Antibody variants against a Miscanthus ACT-like domain protein

The antibody Fv covered two helices, a neighbouring strand and nearby loops of a plant bHLH transcription factor ACT-like domain-containing protein from Miscanthus lutarioriparius. This surface mixed acidic and hydrophobic side chains. All structures and binding outcomes described here were computed rather than measured.

Target sequence: MQVTVETLGVQGSFLVNVFSDKSCPGLLVSVLEAFDELGLSVLQATASCADSFRLEAVGGENVADNVDEHVVKQAVLQAVRNCSESGSEQDEE

Starting design: VH: EVQLVQSGAEVKKPGASVKVSCKASGYSSDDFIMHWVRQAPGQGLEWMGRIMVGLGLTNYAQKFQGRVTMTRDTSISTAYMELSRLRSDDTAVYYCARGAGGYWGQGTLVTVSS VL: QSVLTQPPSVSEAPRQRVTISCSGSSSFSDNYVVHWYQQLPGKAPKLLIYYNNLRPAGVSDRFSGSKSGTSASLAISGLQSEDEADYYCAAKDFSKSTTVFGGGTKLTVL

The two are predicted to dock like this:
């Protein structure tokens, strides 16, 4: 599982990329719940779910001023942890 | 500014159903998650479930499985919670909330009495 | 099914510090995030702390949160009479896509 997060512009928007070489049930739901728990709106998202999982999403309009790239990355990694615990190993970066 | 505005108070008889609405405004996107939480008089908060509004995907607390239905109409940015086979202990204020609870509706009192 | 345990009440003098605990089973240790809410009488809950220790804009830095093991804590420093309220913890379980609230704690400022 690979997760990257970049800040976009001055308005606190984030570009989030998630890749897994295993497609895991509920992975999309878990990522979207992480955004919701951080108060981030999903502005756009593209997902591909077949033999592997790839998600690219732009989120913004956060609730807390101190939400940065690290906080967002850790939230996504925590939200998807259960896919790893279901018999797959996650990369933590 | 984000606002969640709920439908008005309701009085129901045991065995009936109630459907509470929650209209969201001030969002830049329709892809969000709405939670429903209730509070009986003098009691604590109780999570009922959530709907992912953009996808229409639901998950309910086990206690309400089989009696609760959460839906939405994305064209008017509105989420709904319907509770069936009402009984007196369903008397409560019903709230909608977004995210970690950063935004809450004003609450809808549902009274179930004969 | 999961239960979050909070003390039913706590009290402390003005200008002092109080902590409110929120305890879960071992299943809450690593896979959950905790939020904290203040509820004034007759009002909807208000978010104080989310994601264990993050503070929303507009919430005083007198409020702080922490989580360790199966336990979480809300700390309120510099207590003021307007802090008298009910306080709830909630835990998000990502594996089940569920949230559970604690029973609530009534804070009295003496």

Binder residues are marked HC (heavy chain) or LC (light chain) and numbered sequentially along each chain; unmarked residues belong to the target. Each variant was built on, and compared with, the best design so far, called the working design.

The first variant was HC Ser29Arg/LC Lys92Tyr. The serine had hydrogen-bonded to the Val42 backbone, and the lysine had lain against Glu33 and Glu37, forming a salt bridge with the former. Computed binding went down sharply, and no reliable binding geometry emerged. Both substitutions added bulk and one removed a positive charge beside the glutamates, so either could have been responsible.

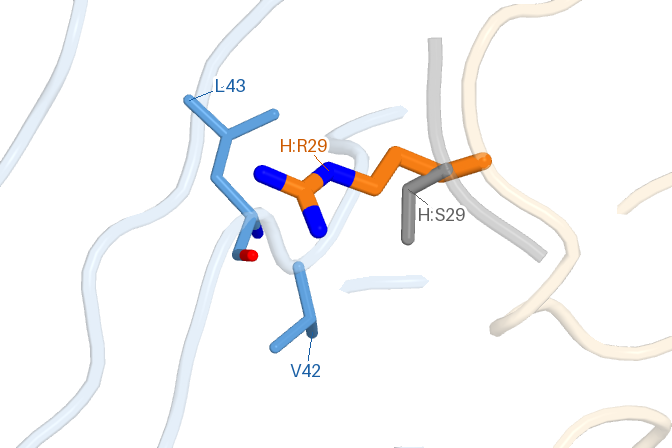
HC Ser29Arg near Val42 and Leu43, overlaid on the earlier pose, with the old side chain gray, the new one orange and target residues blue. In every panel, a dashed line is a polar contact in that particular model; the discussion ignores those that don't recur across predictions.

HC Asp31Ser/LC Val33Pro/LC Lys92His replaced an aspartate that grazed Val42, a valine resting on Gln78 and the same salt-bridging lysine. The mutations were predicted to stabilize the complex and were carried forward. HC Ser31 settled against Val42, LC Pro33 met Glu37, and LC His92 hydrogen-bonded to Glu33 while still touching Glu37. Removing a negative charge near an acidic target may have helped, and histidine apparently supplied enough polar contact to replace the lysine.

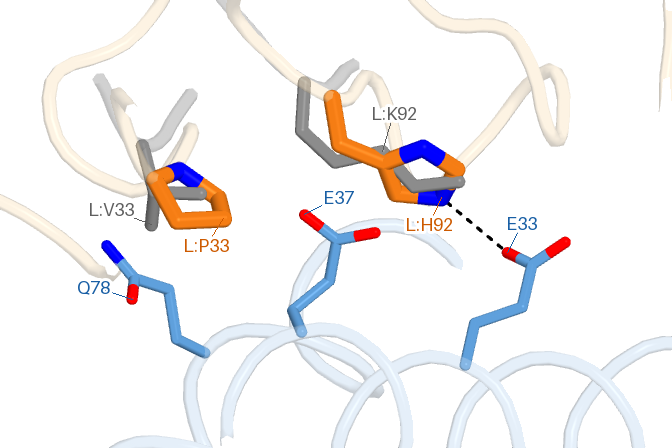
LC Lys92His and LC Val33Pro with Glu33, Glu37 and Gln78.

In HC Met52Ile/LC His92Leu, the methionine had covered Val29, Leu32 and Glu33, and the histidine had contacted Glu33 and Glu37. The calculation strongly disfavored the pair and could not place the antibody with confidence. Leucine cannot hydrogen-bond to a carboxylate, a plausible cause, although the branched isoleucine might also have contributed.

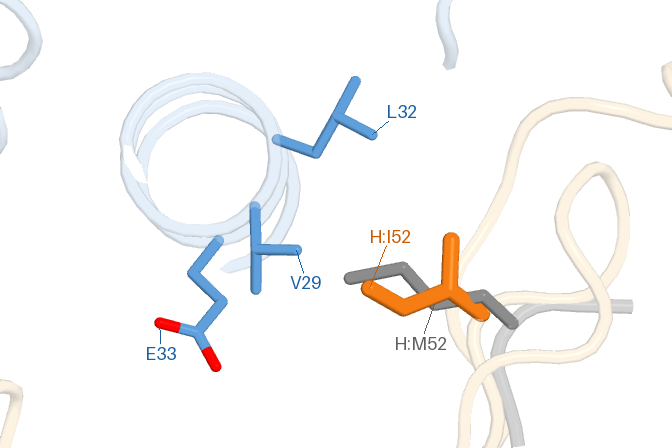
HC Met52Ile with Val29, Leu32 and Glu33.

HC Tyr103Ser/LC Asn31Ser/LC Pro33Lys altered a tyrosine brushing Asn62, an asparagine lying against Gln78 and Arg81, and the proline at Glu37. The modelled interaction got weaker. The antibody adopted a different pose, in which neither serine held a contact and LC Lys33 only skimmed Gln44 and Thr46. A positive charge introduced beside Glu37 thus did not guarantee a salt bridge.

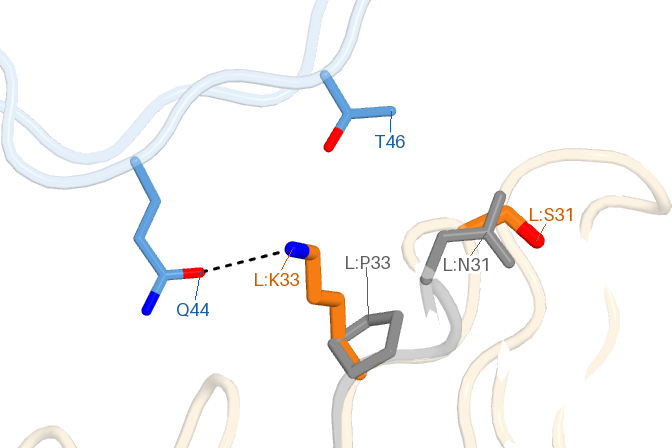
LC Asn31Ser and LC Pro33Lys near Gln44 and Thr46, with the old binder overlaid on the new pose.

HC Gly99Asp/LC Tyr51Ser changed a glycine just within reach of Asp36 and a tyrosine that spanned Glu37, Leu38 and Ala75 and hydrogen-bonded to Gln78. This was predicted to weaken binding greatly, leaving no dependable pose. The aspartate probably repelled Asp36, while serine was likely too small to bridge the helices as the ring had.

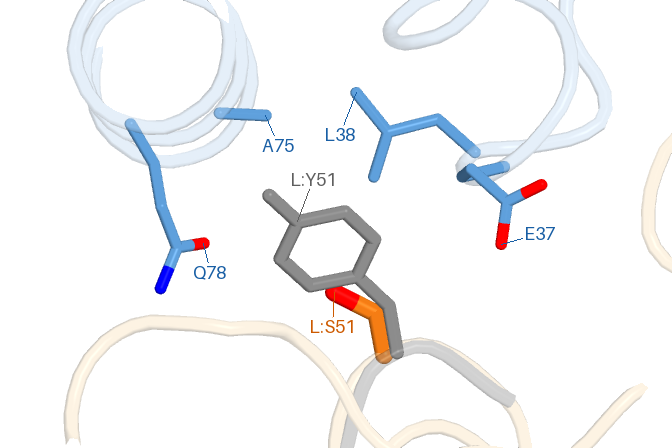
LC Tyr51Ser with Glu37, Leu38, Ala75 and Gln78, overlaid on the earlier pose.

Before LC Leu54Lys/LC Ser97Gly, the leucine had rested on Val67 and the serine had hydrogen-bonded to Glu33. Computed binding fell steeply, and the antibody's position became uncertain. Lysine is a poor partner for a hydrophobic patch and glycine has no hydroxyl to offer Glu33, so both may have been costly.

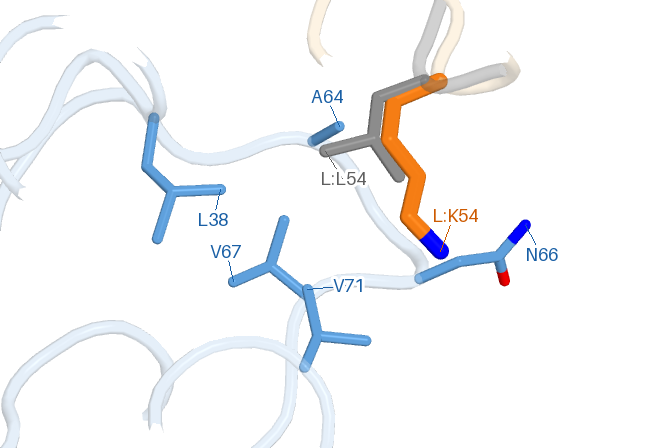
LC Leu54Lys with Leu38, Ala64, Val67 and Val71, overlaid on the earlier pose.

LC Phe94Ser/LC Ser95Thr exchanged a ring lying across Glu33, Ala34, Glu37 and Ala79, together with a serine touching Asn82. The variant was predicted to destabilize the complex severely and yielded no trustworthy arrangement. Loss of the ring's broad surface seemed a likelier cause than the added methyl group, but the two were not separated.

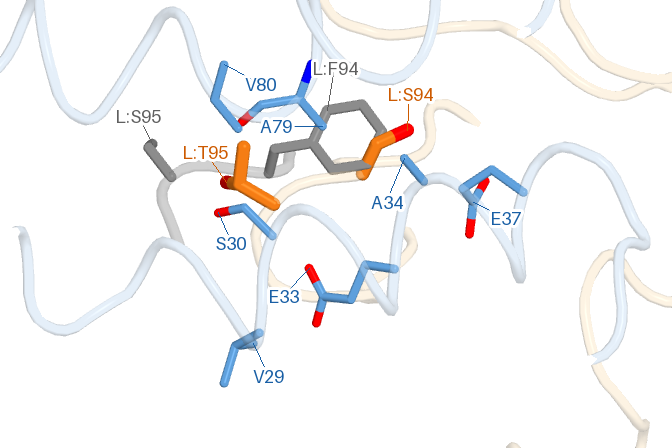
LC Phe94Ser and LC Ser95Thr with Glu33, Ala34, Glu37 and Ala79, overlaid on the earlier pose.

HC Met52Ile/LC Ser97Arg again replaced the methionine over Val29, Leu32 and Glu33, this time along with the serine bonded to Glu33. Computed binding went up, and the variant became the working design. HC Ile52 kept contact with Val29. LC Arg97 lay along Val29, formed a salt bridge with Glu33, and hydrogen-bonded to Ser30 and the Gly26 backbone. Its length and charge probably drove the gain, and the tolerance of isoleucine here cast further suspicion on the earlier LC His92Leu.

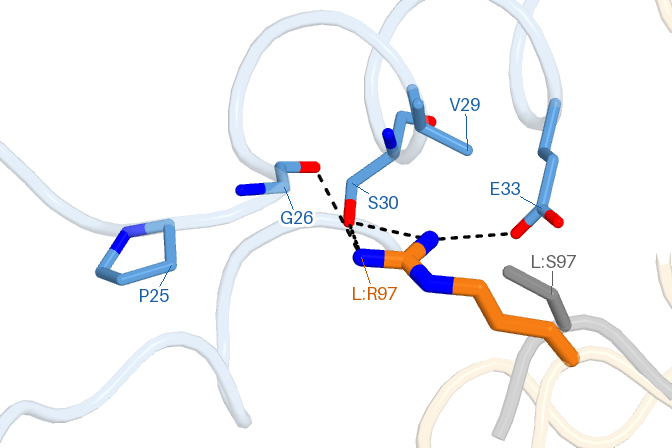
LC Ser97Arg with Gly26, Val29, Ser30 and Glu33.

HC Ser28Tyr/LC Asn31Tyr involved a serine that by then had no lasting target contact and an asparagine touching Gln78. The modelled interaction was essentially unchanged, and the working design was kept. Neither tyrosine engaged the target, although HC Ser31 gained a hydrogen bond to the Val42 backbone. Both mutated positions appeared peripheral.

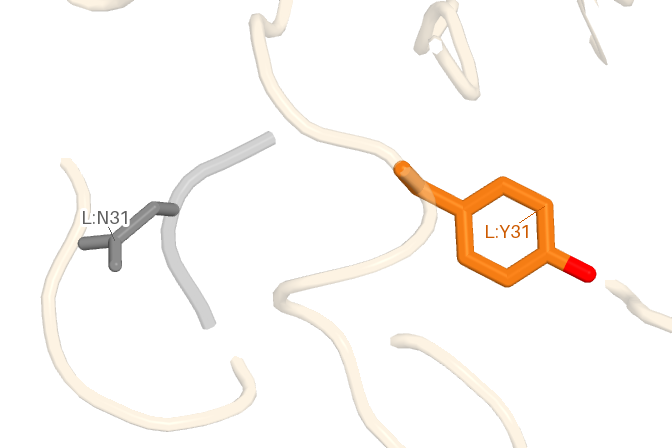
LC Asn31Tyr, with the old binder overlaid on the new pose and no target residue near enough to draw.

HC Asp30Thr/LC His92Leu/LC Arg97Ser replaced an aspartate touching Ser41 near the like-charged Glu61, plus the histidine and arginine that engaged Glu33. These mutations were strongly disfavored by the calculation. HC Thr30 only brushed Val42 and Leu43, LC Leu92 touched Glu33 and Glu37 without hydrogen bonding, and LC Ser97 retained just a hydrogen bond to Glu33. LC Phe94 also lost Glu37 and Ala79. Weaker pairing with Glu33 probably outweighed any relief of repulsion.

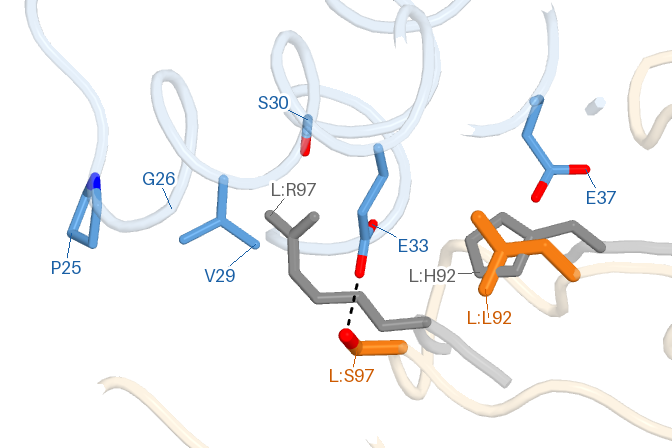
LC Arg97Ser and LC His92Leu with Gly26, Val29, Ser30, Glu33 and Glu37.

In HC Ile52Asp/HC Gly99Ile/LC Arg97Thr, the isoleucine had touched Val29, the glycine had skirted Asp36 and Gly39, and the arginine had stretched from Gly26 to Glu33. Predicted binding weakened drastically, with no well-defined complex. A carboxylate beside Val29, crowding near Asp36 and the lost salt bridge were all plausible causes.

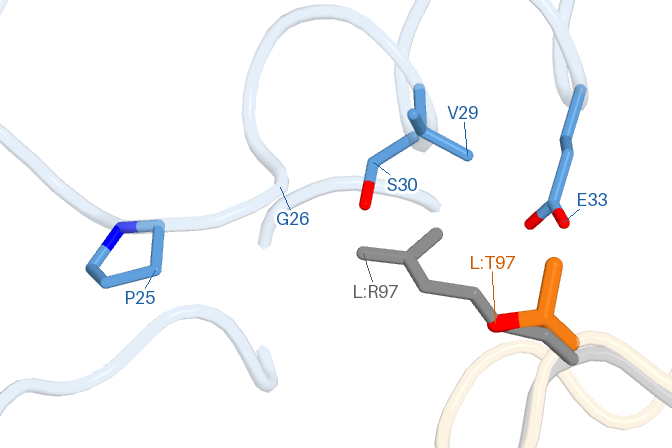
LC Arg97Thr with Gly26, Val29, Ser30 and Glu33, overlaid on the earlier pose.

LC Ser29Gln/LC Ala57Tyr/LC Phe94His changed a serine with no persistent contact, an alanine backbone-bonded to Val63, and the ring over Glu33, Glu37 and Ala79. Computed binding stayed about level, and the mutations were not retained. LC Gln29 remained unengaged, LC Tyr57 kept the backbone bond and spread over Val63, Ala64 and Asp65, and LC His94 hydrogen-bonded to Asn82. Meanwhile, LC His35 lost its hydrogen bond to Glu37 and LC His92 no longer touched that residue. Gains at the edge may have offset losses at the centre.

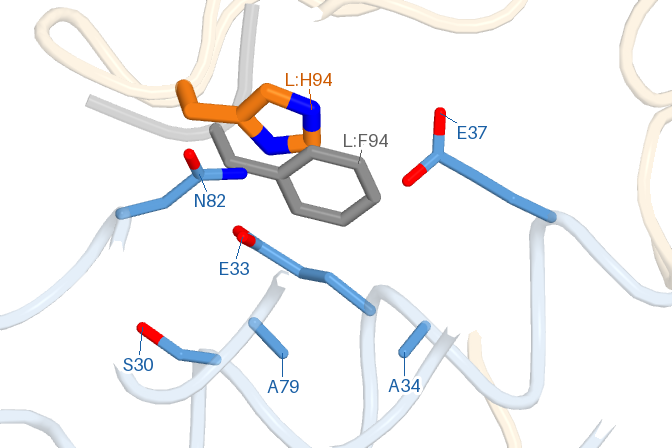
LC Phe94His with Glu33, Glu37, Ala79 and Asn82.

HC Asp30Asn/HC Arg50Lys/LC Arg97Asn altered the aspartate near Ser41 and Glu61 and both arginines salt-bridged to Glu33. The modelled interaction got much weaker, and no convincing pose was found. Asparagine lacks arginine's charge and reach, and lysine offers fewer hydrogen-bonding options, so poorer pairing with Glu33 was the likely explanation.

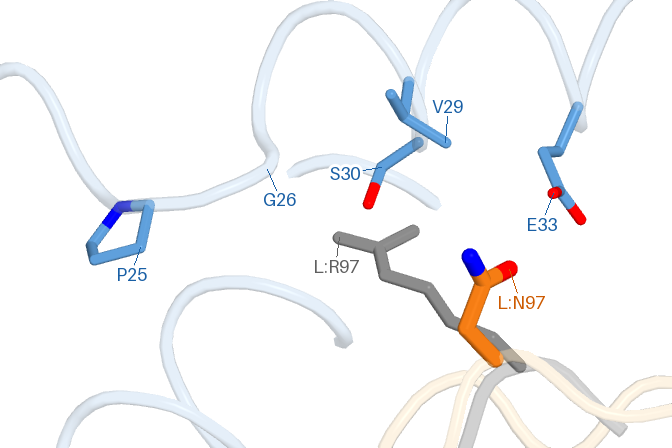
LC Arg97Asn with Gly26, Val29, Ser30 and Glu33.

HC Phe32Tyr/HC Ile33Leu replaced a phenylalanine with no sustained contact and an isoleucine lying on Glu33 and Asp36. The pair was predicted to strengthen binding and was adopted. HC Tyr32 lightly touched Ser41, while HC Leu33 kept the isoleucine's contacts and also reached Leu32. Leucine branches farther from the backbone, which may have improved the hydrophobic fit, though it was not tested alone.

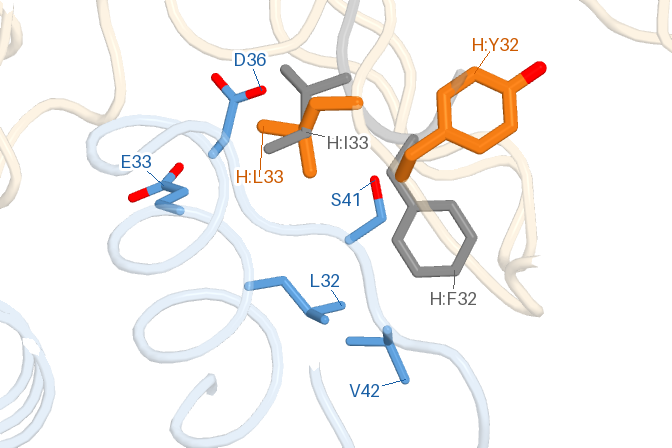
HC Ile33Leu and HC Phe32Tyr with Leu32, Glu33, Asp36 and Ser41.

LC Tyr32Pro/LC Lys96Arg changed a tyrosine that grazed Gln78 and a lysine with no regular target contact. Computed binding went down. The proline still grazed Gln78 and the arginine found no partner, but LC Asn31 no longer lay against Gln78 and LC Pro33 lost Glu37. Consecutive prolines may have reshaped the loop, despite new contacts elsewhere with Val63 and Gln78.

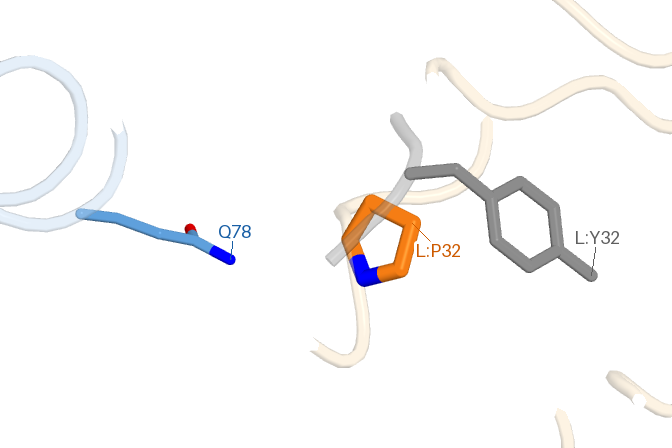
LC Tyr32Pro with Gln78.

The best design overall was therefore the one that introduced HC Phe32Tyr/HC Ile33Leu, on top of HC Asp31Ser/HC Met52Ile/LC Val33Pro/LC Lys92His/LC Ser97Arg. It was predicted to bind far more strongly than the starting design, with moderate confidence in the modelled interface.

Final design: VH: EVQLVQSGAEVKKPGASVKVSCKASGYSSDSYLMHWVRQAPGQGLEWMGRIIVGLGLTNYAQKFQGRVTMTRDTSISTAYMELSRLRSDDTAVYYCARGAGGYWGQGTLVTVSS VL: QSVLTQPPSVSEAPRQRVTISCSGSSSFSDNYPVHWYQQLPGKAPKLLIYYNNLRPAGVSDRFSGSKSGTSASLAISGLQSEDEADYYCAAHDFSKRTTVFGGGTKLTVL

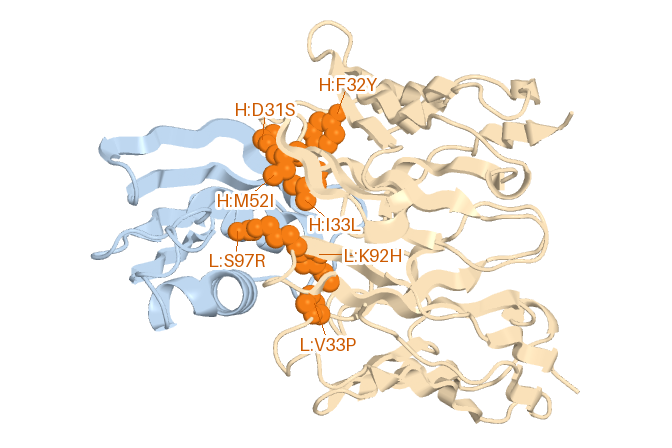
The final complex, with the target pale blue, the binder pale orange and side chains differing from the start as orange spheres.

The predictions favored surrounding Glu33 with positive charges and hydrogen-bond donors: HC Arg50, LC Arg97 and LC His92. The neighbouring Asp36 and Glu37 were met by HC His35 and LC His35, respectively. Aliphatic side chains at HC 33 and HC 52 suited Val29 and Leu32, rings at LC 51 and LC 94 bridged the helices, and LC Tyr50 covered Leu38 and Ala64. Serine at HC 31 fitted against the strand at Val42.

Although each occurred alongside other mutations, the changes that the predictions argued against were shortening LC Arg97, placing leucine or tyrosine at LC 92, reducing either bridging ring to serine, enlarging HC Gly99, and introducing charge at the hydrophobic HC 52 or LC 54.